# Reading mutations at a nanobody interface

A tyrosine on one of the target's helices, with a ring to pack against and a hydroxyl to share hydrogen bonds, marks the site explored here. The target is a bacterial gluconate 2-dehydrogenase subunit 3 family protein, and the binder is a nanobody. All structures and binding outcomes are computed, and none has been tested experimentally.

Target sequence: MEVLEPAEWDFLMCLARRIVPESSQLDPAGEAEFRAVITGALGARPAAVRRQIGILLKILRWAPVLRYGRPLDRLSPAKQIAALSWFQDGPVTLLRKGFWGLKAMVFMGYYGRAAGAQAVGWKPSFDGNAELERGAGR

Starting nanobody: QVQLVESGGGLVQAGGSLRLSCAASGITYAFDIMAWYRQDPGKQRALVARIEKDGTAYYDDSVKGRFTISRDNAKNTVHLQMNSLKPEDTAVYYCNAVDFKRLASYWGQGTQVTVSS

Folding the sequences together gives this model.
Amino acid sequence: MEVLEPAEWDFLMCLARRIVPESSQLDPAGEAEFRAVITGALGARPAAVRRQIGILLKILRWAPVLRYGRPLDRLSPAKQIAALSWFQDGPVTLLRKGFWGLKAMVFMGYYGRAAGAQAVGWKPSFDGNAELERGAGR
Amino acid sequence: QVQLVESGGGLVQAGGSLRLSCAASGITYAFDIMAWYRQDPGKQRALVARIEKDGTAYYDDSVKGRFTISRDNAKNTVHLQMNSLKPEDTAVYYCNAVDFKRLASYWGQGTQVTVSS
């Protein structure tokens, strides 16, 4: 089952290149592994969580229009970093918690790839993601 | 502030050995992942070896059997024992550490390894 739409995957990869710059060097097999890890993690979650993530991705993509006149994926790398820093450290709690959850997901996807199949003992913390899972009731 | 400092690089003859060390400061708990990357002349930075907190290690195929990665969680140090060195191993070697509590990745400034034929 598709956990994200193609456009959402494209945008998530855009975020990944800023969050973990080394991810820009992934070959197609590495990108497939990245997506597989995230698909597995999201596939275990209720459909409402996946919808909330999709909504958050749209907010993060389009919020920079308010400051820069362009969505995040159309900004220069320097402006992308500035916008992401504002999401991470700015005054809007929903964006901070949402971005933290997405950052955790990107770290899991990149560092949890099957190249380290013996890495079954890696247990990422999702404490920051708990707010994302409850975000609809805010 | 987390800082990573590499040491142990230098010039060595082919077939020789070097031991790289990397010490972290500015953190009070063990990193989730520590790793060594290298950047060959004219190429992008590539993973050489990676070690997880539990000691599970992974190696690029080009270095398996010759290089050994190890770590000391109490000191937040990582080492790369490089044996049977070849001229092809000449590169700048970078220490990398990943902290999942802060969702951050840290890099050292690199240490030059030169293997003469």

Numbering is sequential along each chain rather than following an antibody scheme. The tyrosine is target Y111, which nanobody CDR3 covers along with target F107. Every mutation is in the nanobody, and each candidate is compared with the baseline, the best design so far.

## Candidate 1

F100L, K101R and S105V, all in CDR3, give a much poorer predicted binder. In the baseline, nanobody F100 rests against target F107, Y111 and W122, and S105 hydrogen-bonds to Y111. Valine cannot make that bond, which may matter, but the candidate has no reliable pose to inspect.

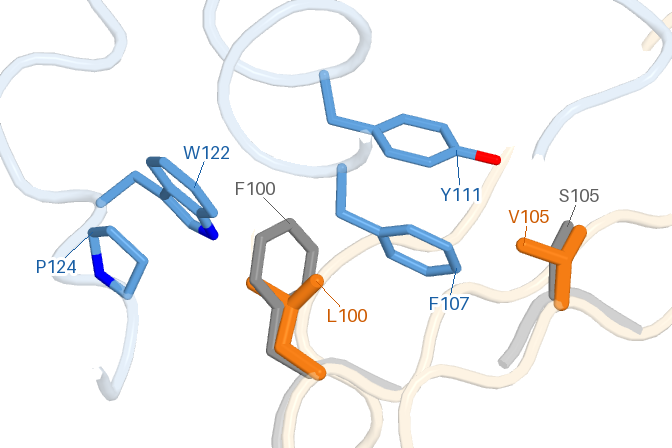
F100L and S105V overlaid on the baseline pose near target F107, Y111 and W122, with old side chains gray, new ones orange and target residues blue. Only one of the repeated predictions is pictured each time, with dashes for its possible hydrogen bonds; only those that persist from model to model count as bonds in the text.

## Candidate 2

With L103I and A104S in CDR3, the nanobody is a poorer predicted binder. Like leucine, isoleucine contacts target W100, K103, A104 and F107 and makes a backbone hydrogen bond to K103. Serine, like alanine, only grazes F107. The pose moves, but these unchanged contacts do not explain the decline.

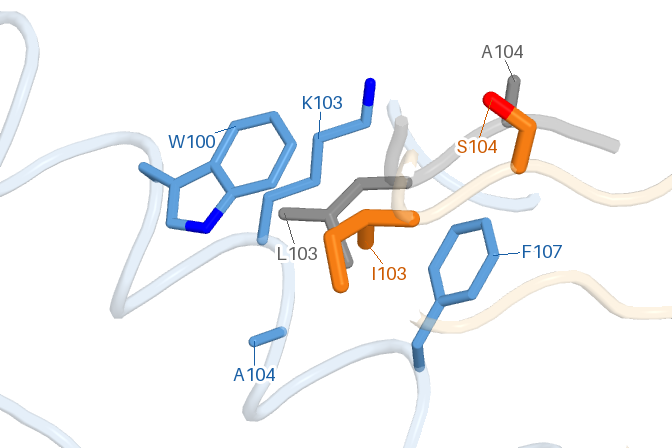
L103I and A104S beside target W100, K103, A104 and F107.

## Candidate 3

R50K in CDR2, with A104L and S105D in CDR3, makes a better predicted binder. Arginine hydrogen-bonds to the backbone of target Y111, while lysine reaches the backbones of both Y111 and R113. Backbone carbonyls are natural partners for its ammonium group.

Nanobody D105 keeps serine's bond to Y111 and adds packing against F107 and Y111, despite the like charge of target E22 nearby. L104 makes only glancing contact. As the pose shifts, framework Q39 and Q44 gain hydrogen bonds to target Q25 and D27, respectively. Any of these gains could contribute, and all three mutations enter the baseline.

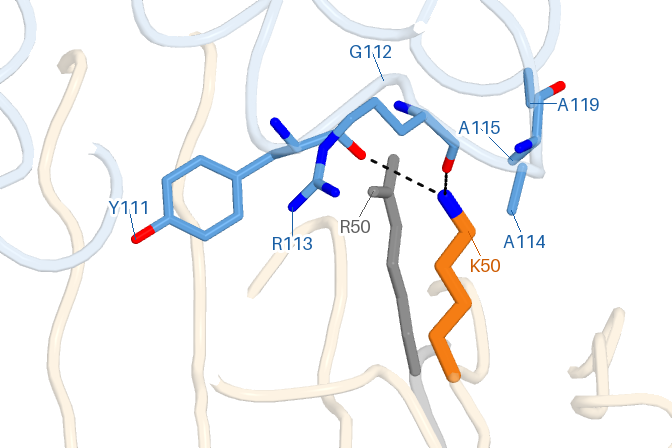
R50K beside target Y111, R113 and A115.

## Candidate 4

A much poorer predicted binder results from K101L, L104M and D105F in CDR3. No dependable pose emerges. The old lysine and leucine only brush the target, so a plausible cost is the loss of aspartate's hydrogen bond to target Y111, which phenylalanine cannot replace.

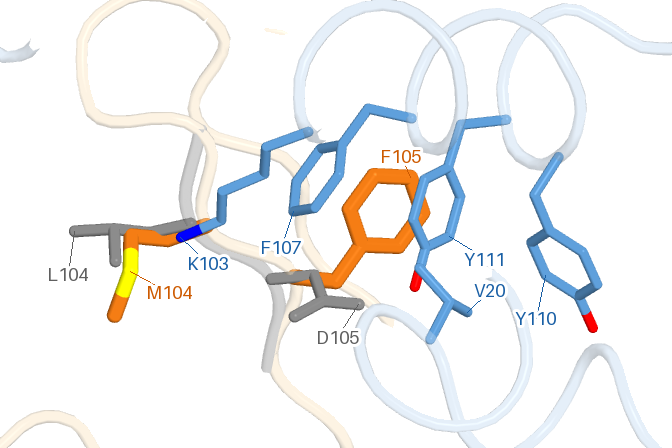
D105F and L104M overlaid on the baseline pose near target K103, F107 and Y111.

## Candidate 5

D54L and Y58D in CDR2, together with F100M in CDR3, yield a better predicted binder. Nanobody Y58 only skims target A115 and A119, whereas aspartate packs against A115 and hydrogen-bonds to its backbone. A short carboxylate is well suited to accepting a bond from a loop's amide.

Methionine retains phenylalanine's contact with target F107 but loses Y111 and V120, and neither residue at position 54 has a steady partner. The new bond is an appealing explanation, though it is not tested alone. All three mutations carry forward.

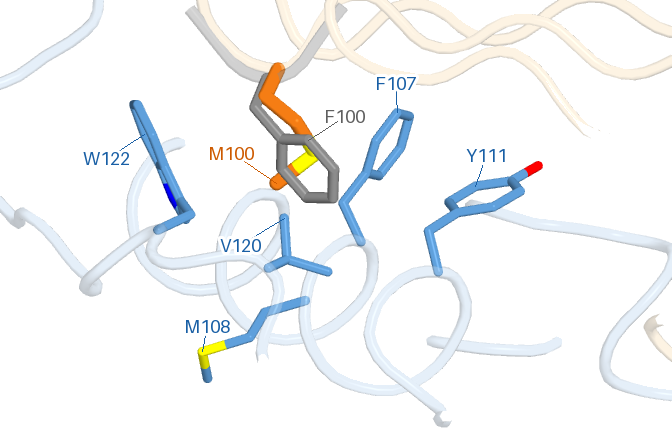
F100M among target F107, M108, Y111, V120 and W122.

## Candidate 6

Combining L103P and L104F in CDR3 produces a much poorer predicted binder, with no trustworthy pose. Nanobody L103 normally nestles among target W100, K103, A104 and F107 and bonds to K103 through its backbone. Proline restricts the backbone and lacks an amide hydrogen, so it may disrupt this arrangement. The bulkier F104 could also interfere.

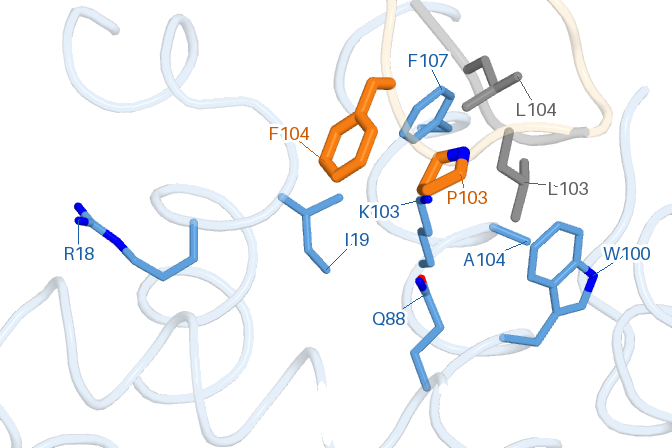
L103P and L104F overlaid on the baseline pose near target W100, K103, A104 and F107.

## Candidate 7

Y59R in CDR2 and N96D at the base of CDR3 leave a much poorer predicted binder. Its placement is uncertain, and the old contacts explain little: nanobody Y59 has no steady partner, and N96 only grazes target Y111. Burying a new charge at position 96 is one possible cost.

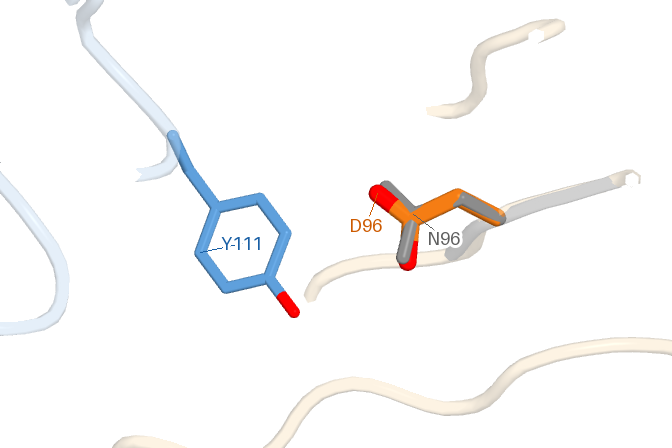
N96D overlaid on the baseline pose beside target Y111.

## Candidate 8

The candidate carrying T56S and A57T in CDR2 and D105K in CDR3 is a much poorer predicted binder. Lysine removes the like-charge pairing with target E22, but it bonds to the backbone of I19 and gives up aspartate's contacts with F107 and Y111. The pose shifts and the framework contacts rearrange, while the CDR2 mutations add almost no contact. Holding the aromatic pair may matter more than relieving repulsion.

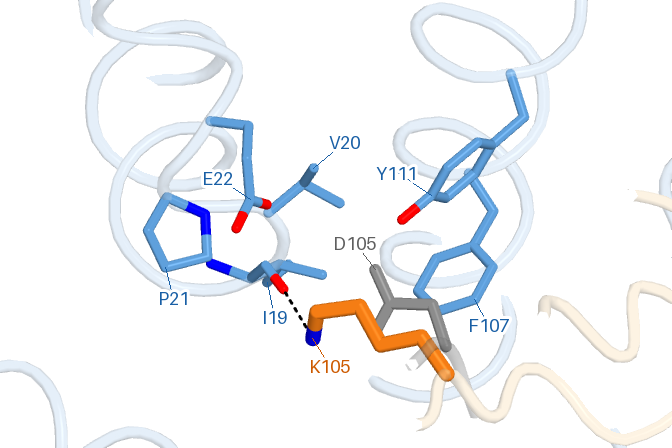
D105K near target I19, E22, F107 and Y111.

## Candidate 9

T56H and D58Y in CDR2, plus R102F in CDR3, make a poorer predicted binder. The restored tyrosine lies against target A114 and A115 but loses aspartate's backbone hydrogen bond. Nanobody F102 gains contact with target E131, and H56 finds no steady partner. Together with candidate 5, this suggests that the bond is worth more than a larger ring, although both comparisons involve other mutations.

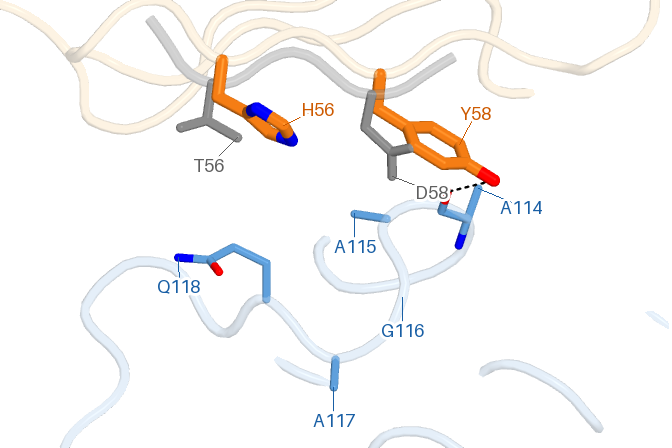
D58Y and T56H beside target A114, A115 and G116.

## Candidate 10

The CDR3 mutations M100L, L104V and D105E give a much poorer predicted binder. They look conservative, yet the model finds no convincing pose. Glutamate's extra carbon could misplace the group that bonds to target Y111, and branched leucine may fit against F107 less easily than methionine. These effects cannot be separated.

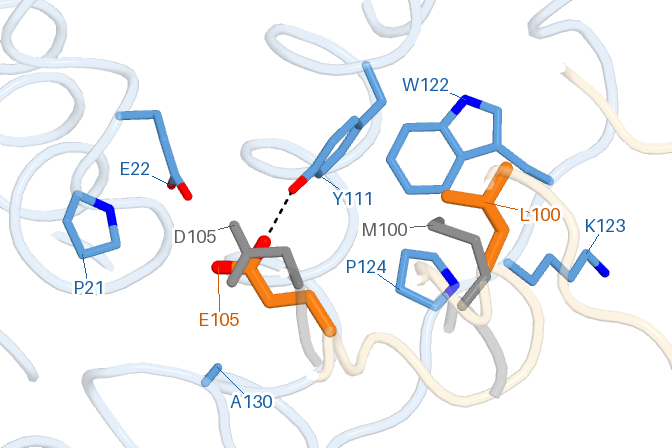
D105E and M100L overlaid on the baseline pose near target E22, Y111 and W122.

## Candidate 11

With E52A and A57T in CDR2, the design becomes a better predicted binder. Glutamate scarcely reaches target A119, whereas alanine packs against Q118, and T57 brushes A115. The pose shifts so that CDR1 D32 meets target A119 and I33 meets Y111 and G116, while the framework bonds to Q25 and D27 disappear.

Trimming a long, charged side chain may let the loops settle closer, though threonine's share is unknown. Both mutations join the baseline.

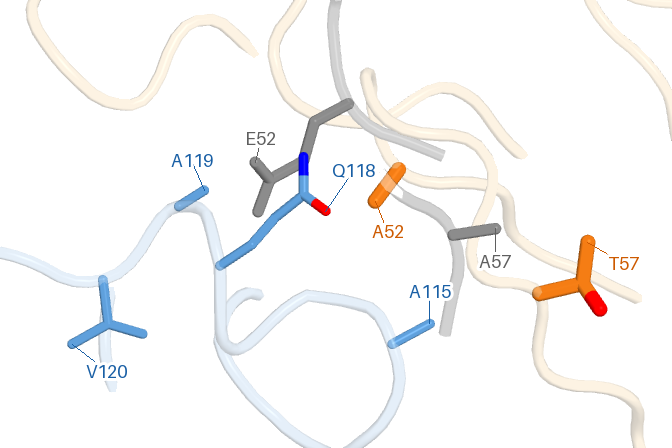
E52A and A57T near target A115, Q118 and A119.

## Candidate 12

A52F in CDR2, with R102Y and L104D in CDR3, results in a much poorer predicted binder. No pose is reliable. Phenylalanine may crowd the spot where alanine meets target Q118, and aspartate would put a charge near target F107, where leucine makes light contact.

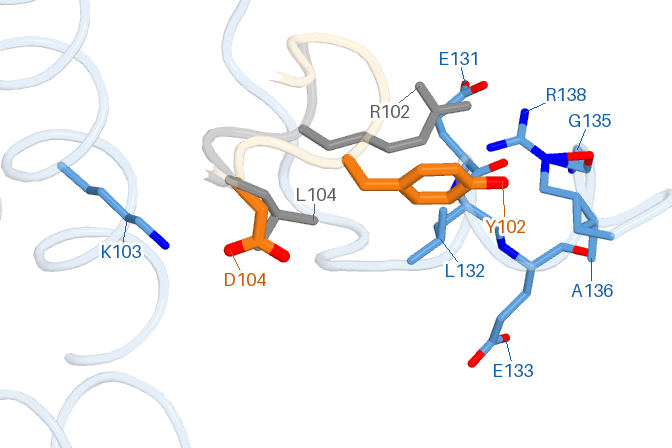
L104D and R102Y overlaid on the baseline pose near target K103, E131 and L132.

## Candidate 13

A poorer predicted binder comes from Y29Q in CDR1, T57G in CDR2 and D105Y in CDR3. Nanobody Y105 still packs against target F107 and Y111 and adds R138, but its hydrogen bond goes to the I19 backbone instead of Y111. Contacts at positions 29 and 57 are unchanged, while CDR1 loses target A119 and G116. The extra reach apparently fails to compensate.

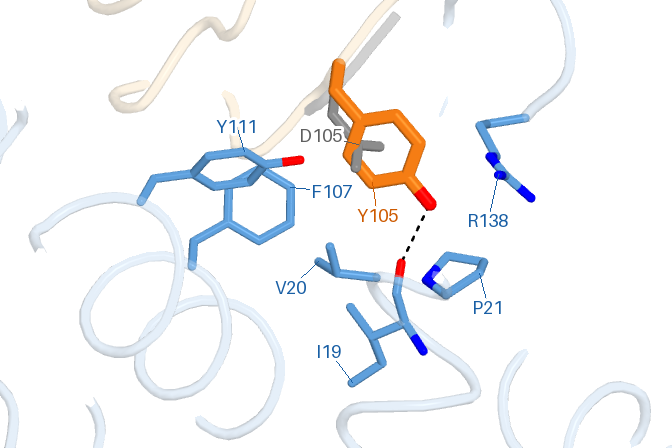
D105Y near target I19, F107, Y111 and R138.

## Candidate 14

Adding D32Y in CDR1 and R102Y in CDR3 makes a much poorer predicted binder. Nanobody Y32 trades aspartate's contact with target A119 for Y111 and G116, including a backbone hydrogen bond to G116, and Y102 meets target L132. However, nanobody I33 loses both Y111 and G116. The new ring may simply displace a useful neighbor.

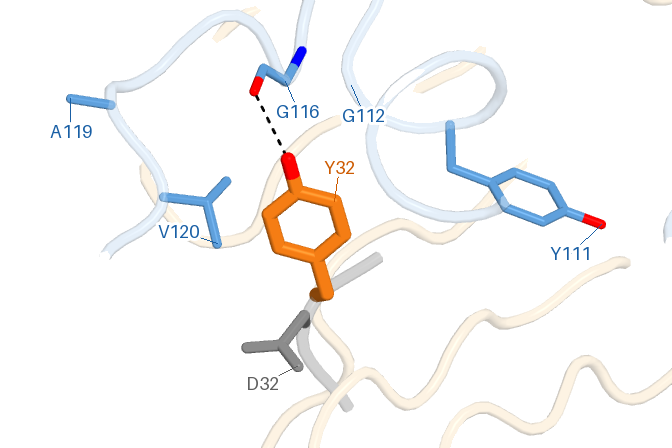
D32Y beside target Y111, G116 and A119.

## Candidate 15

K50N, A52D and L54F, all in CDR2, give a much poorer predicted binder. The pose is unresolved. Asparagine is probably too short to reproduce lysine's bonds to the backbones of target Y111 and R113. The other mutations add charge and bulk where nanobody A52 and L54 now rest against target Q118.

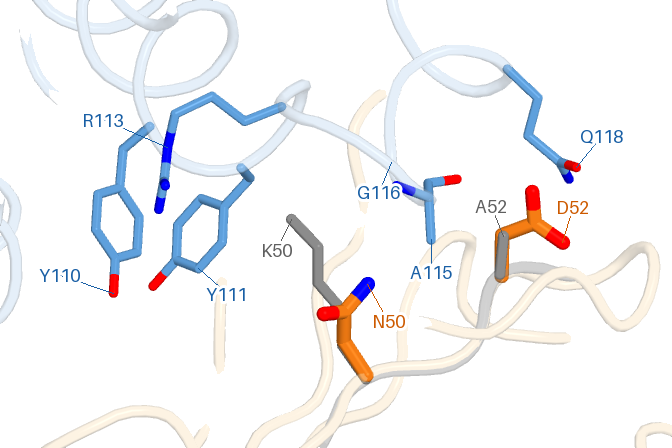
K50N and A52D overlaid on the baseline pose near target Y111, R113 and Q118.

## Candidate 16

With A52T and T57V in CDR2, the result is a poorer predicted binder. Threonine loses alanine's packing on target Q118 and only grazes A119, while valine loses the light touch on A115. The pose shifts, and nanobody M100 gains target V120, but CDR1 again lets go of A119 and G116. This fits the idea of limited room at position 52.

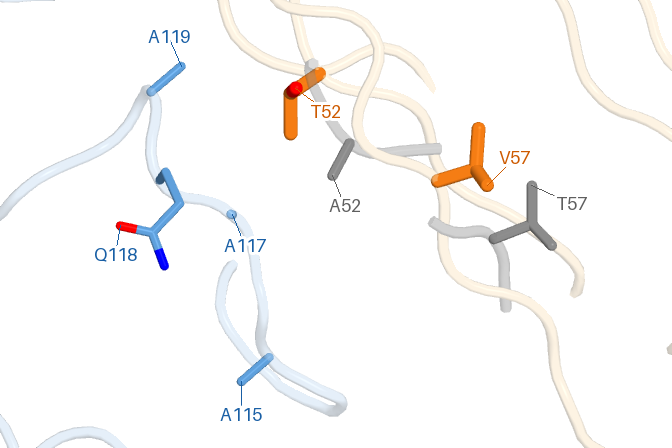
A52T and T57V near target A115, Q118 and A119.

## What this target favors

The best design is candidate 11, a much better predicted binder than the start, with a confidently modeled interface. It carries R50K, E52A, D54L, A57T, Y58D, F100M, A104L and S105D.

Final nanobody: QVQLVESGGGLVQAGGSLRLSCAASGITYAFDIMAWYRQDPGKQRALVAKIAKLGTTDYDDSVKGRFTISRDNAKNTVHLQMNSLKPEDTAVYYCNAVDMKRLLDYWGQGTQVTVSS

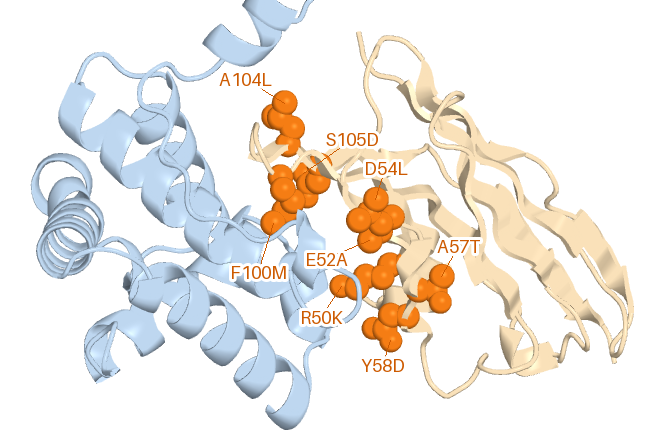
The final complex, with the target pale blue, the nanobody pale orange and mutated side chains as orange spheres.

The predictions favor nonpolar cover for target F107 and Y111, supplied by nanobody I33, V98, M100 and L103. They also favor a short polar residue at nanobody position 105, with aspartate both packing and hydrogen-bonding to Y111.

Along target R113 to A119, the preferred CDR2 has lysine at 50 to reach the backbone, a small residue at 52 and aspartate at 58, although that aspartate ends up packing on A114 without its earlier bond. At the edges, framework Y37, Q44, R45 and W107 surround target E22, with R45 forming a salt bridge, and nanobody K101 pairs with target E131.

The predictions disfavor designs with larger residues at nanobody positions 32 or 52, proline at 103, or a residue at 105 that gives up the bond to target Y111. Because every candidate combines mutations, these single-position preferences remain inferences.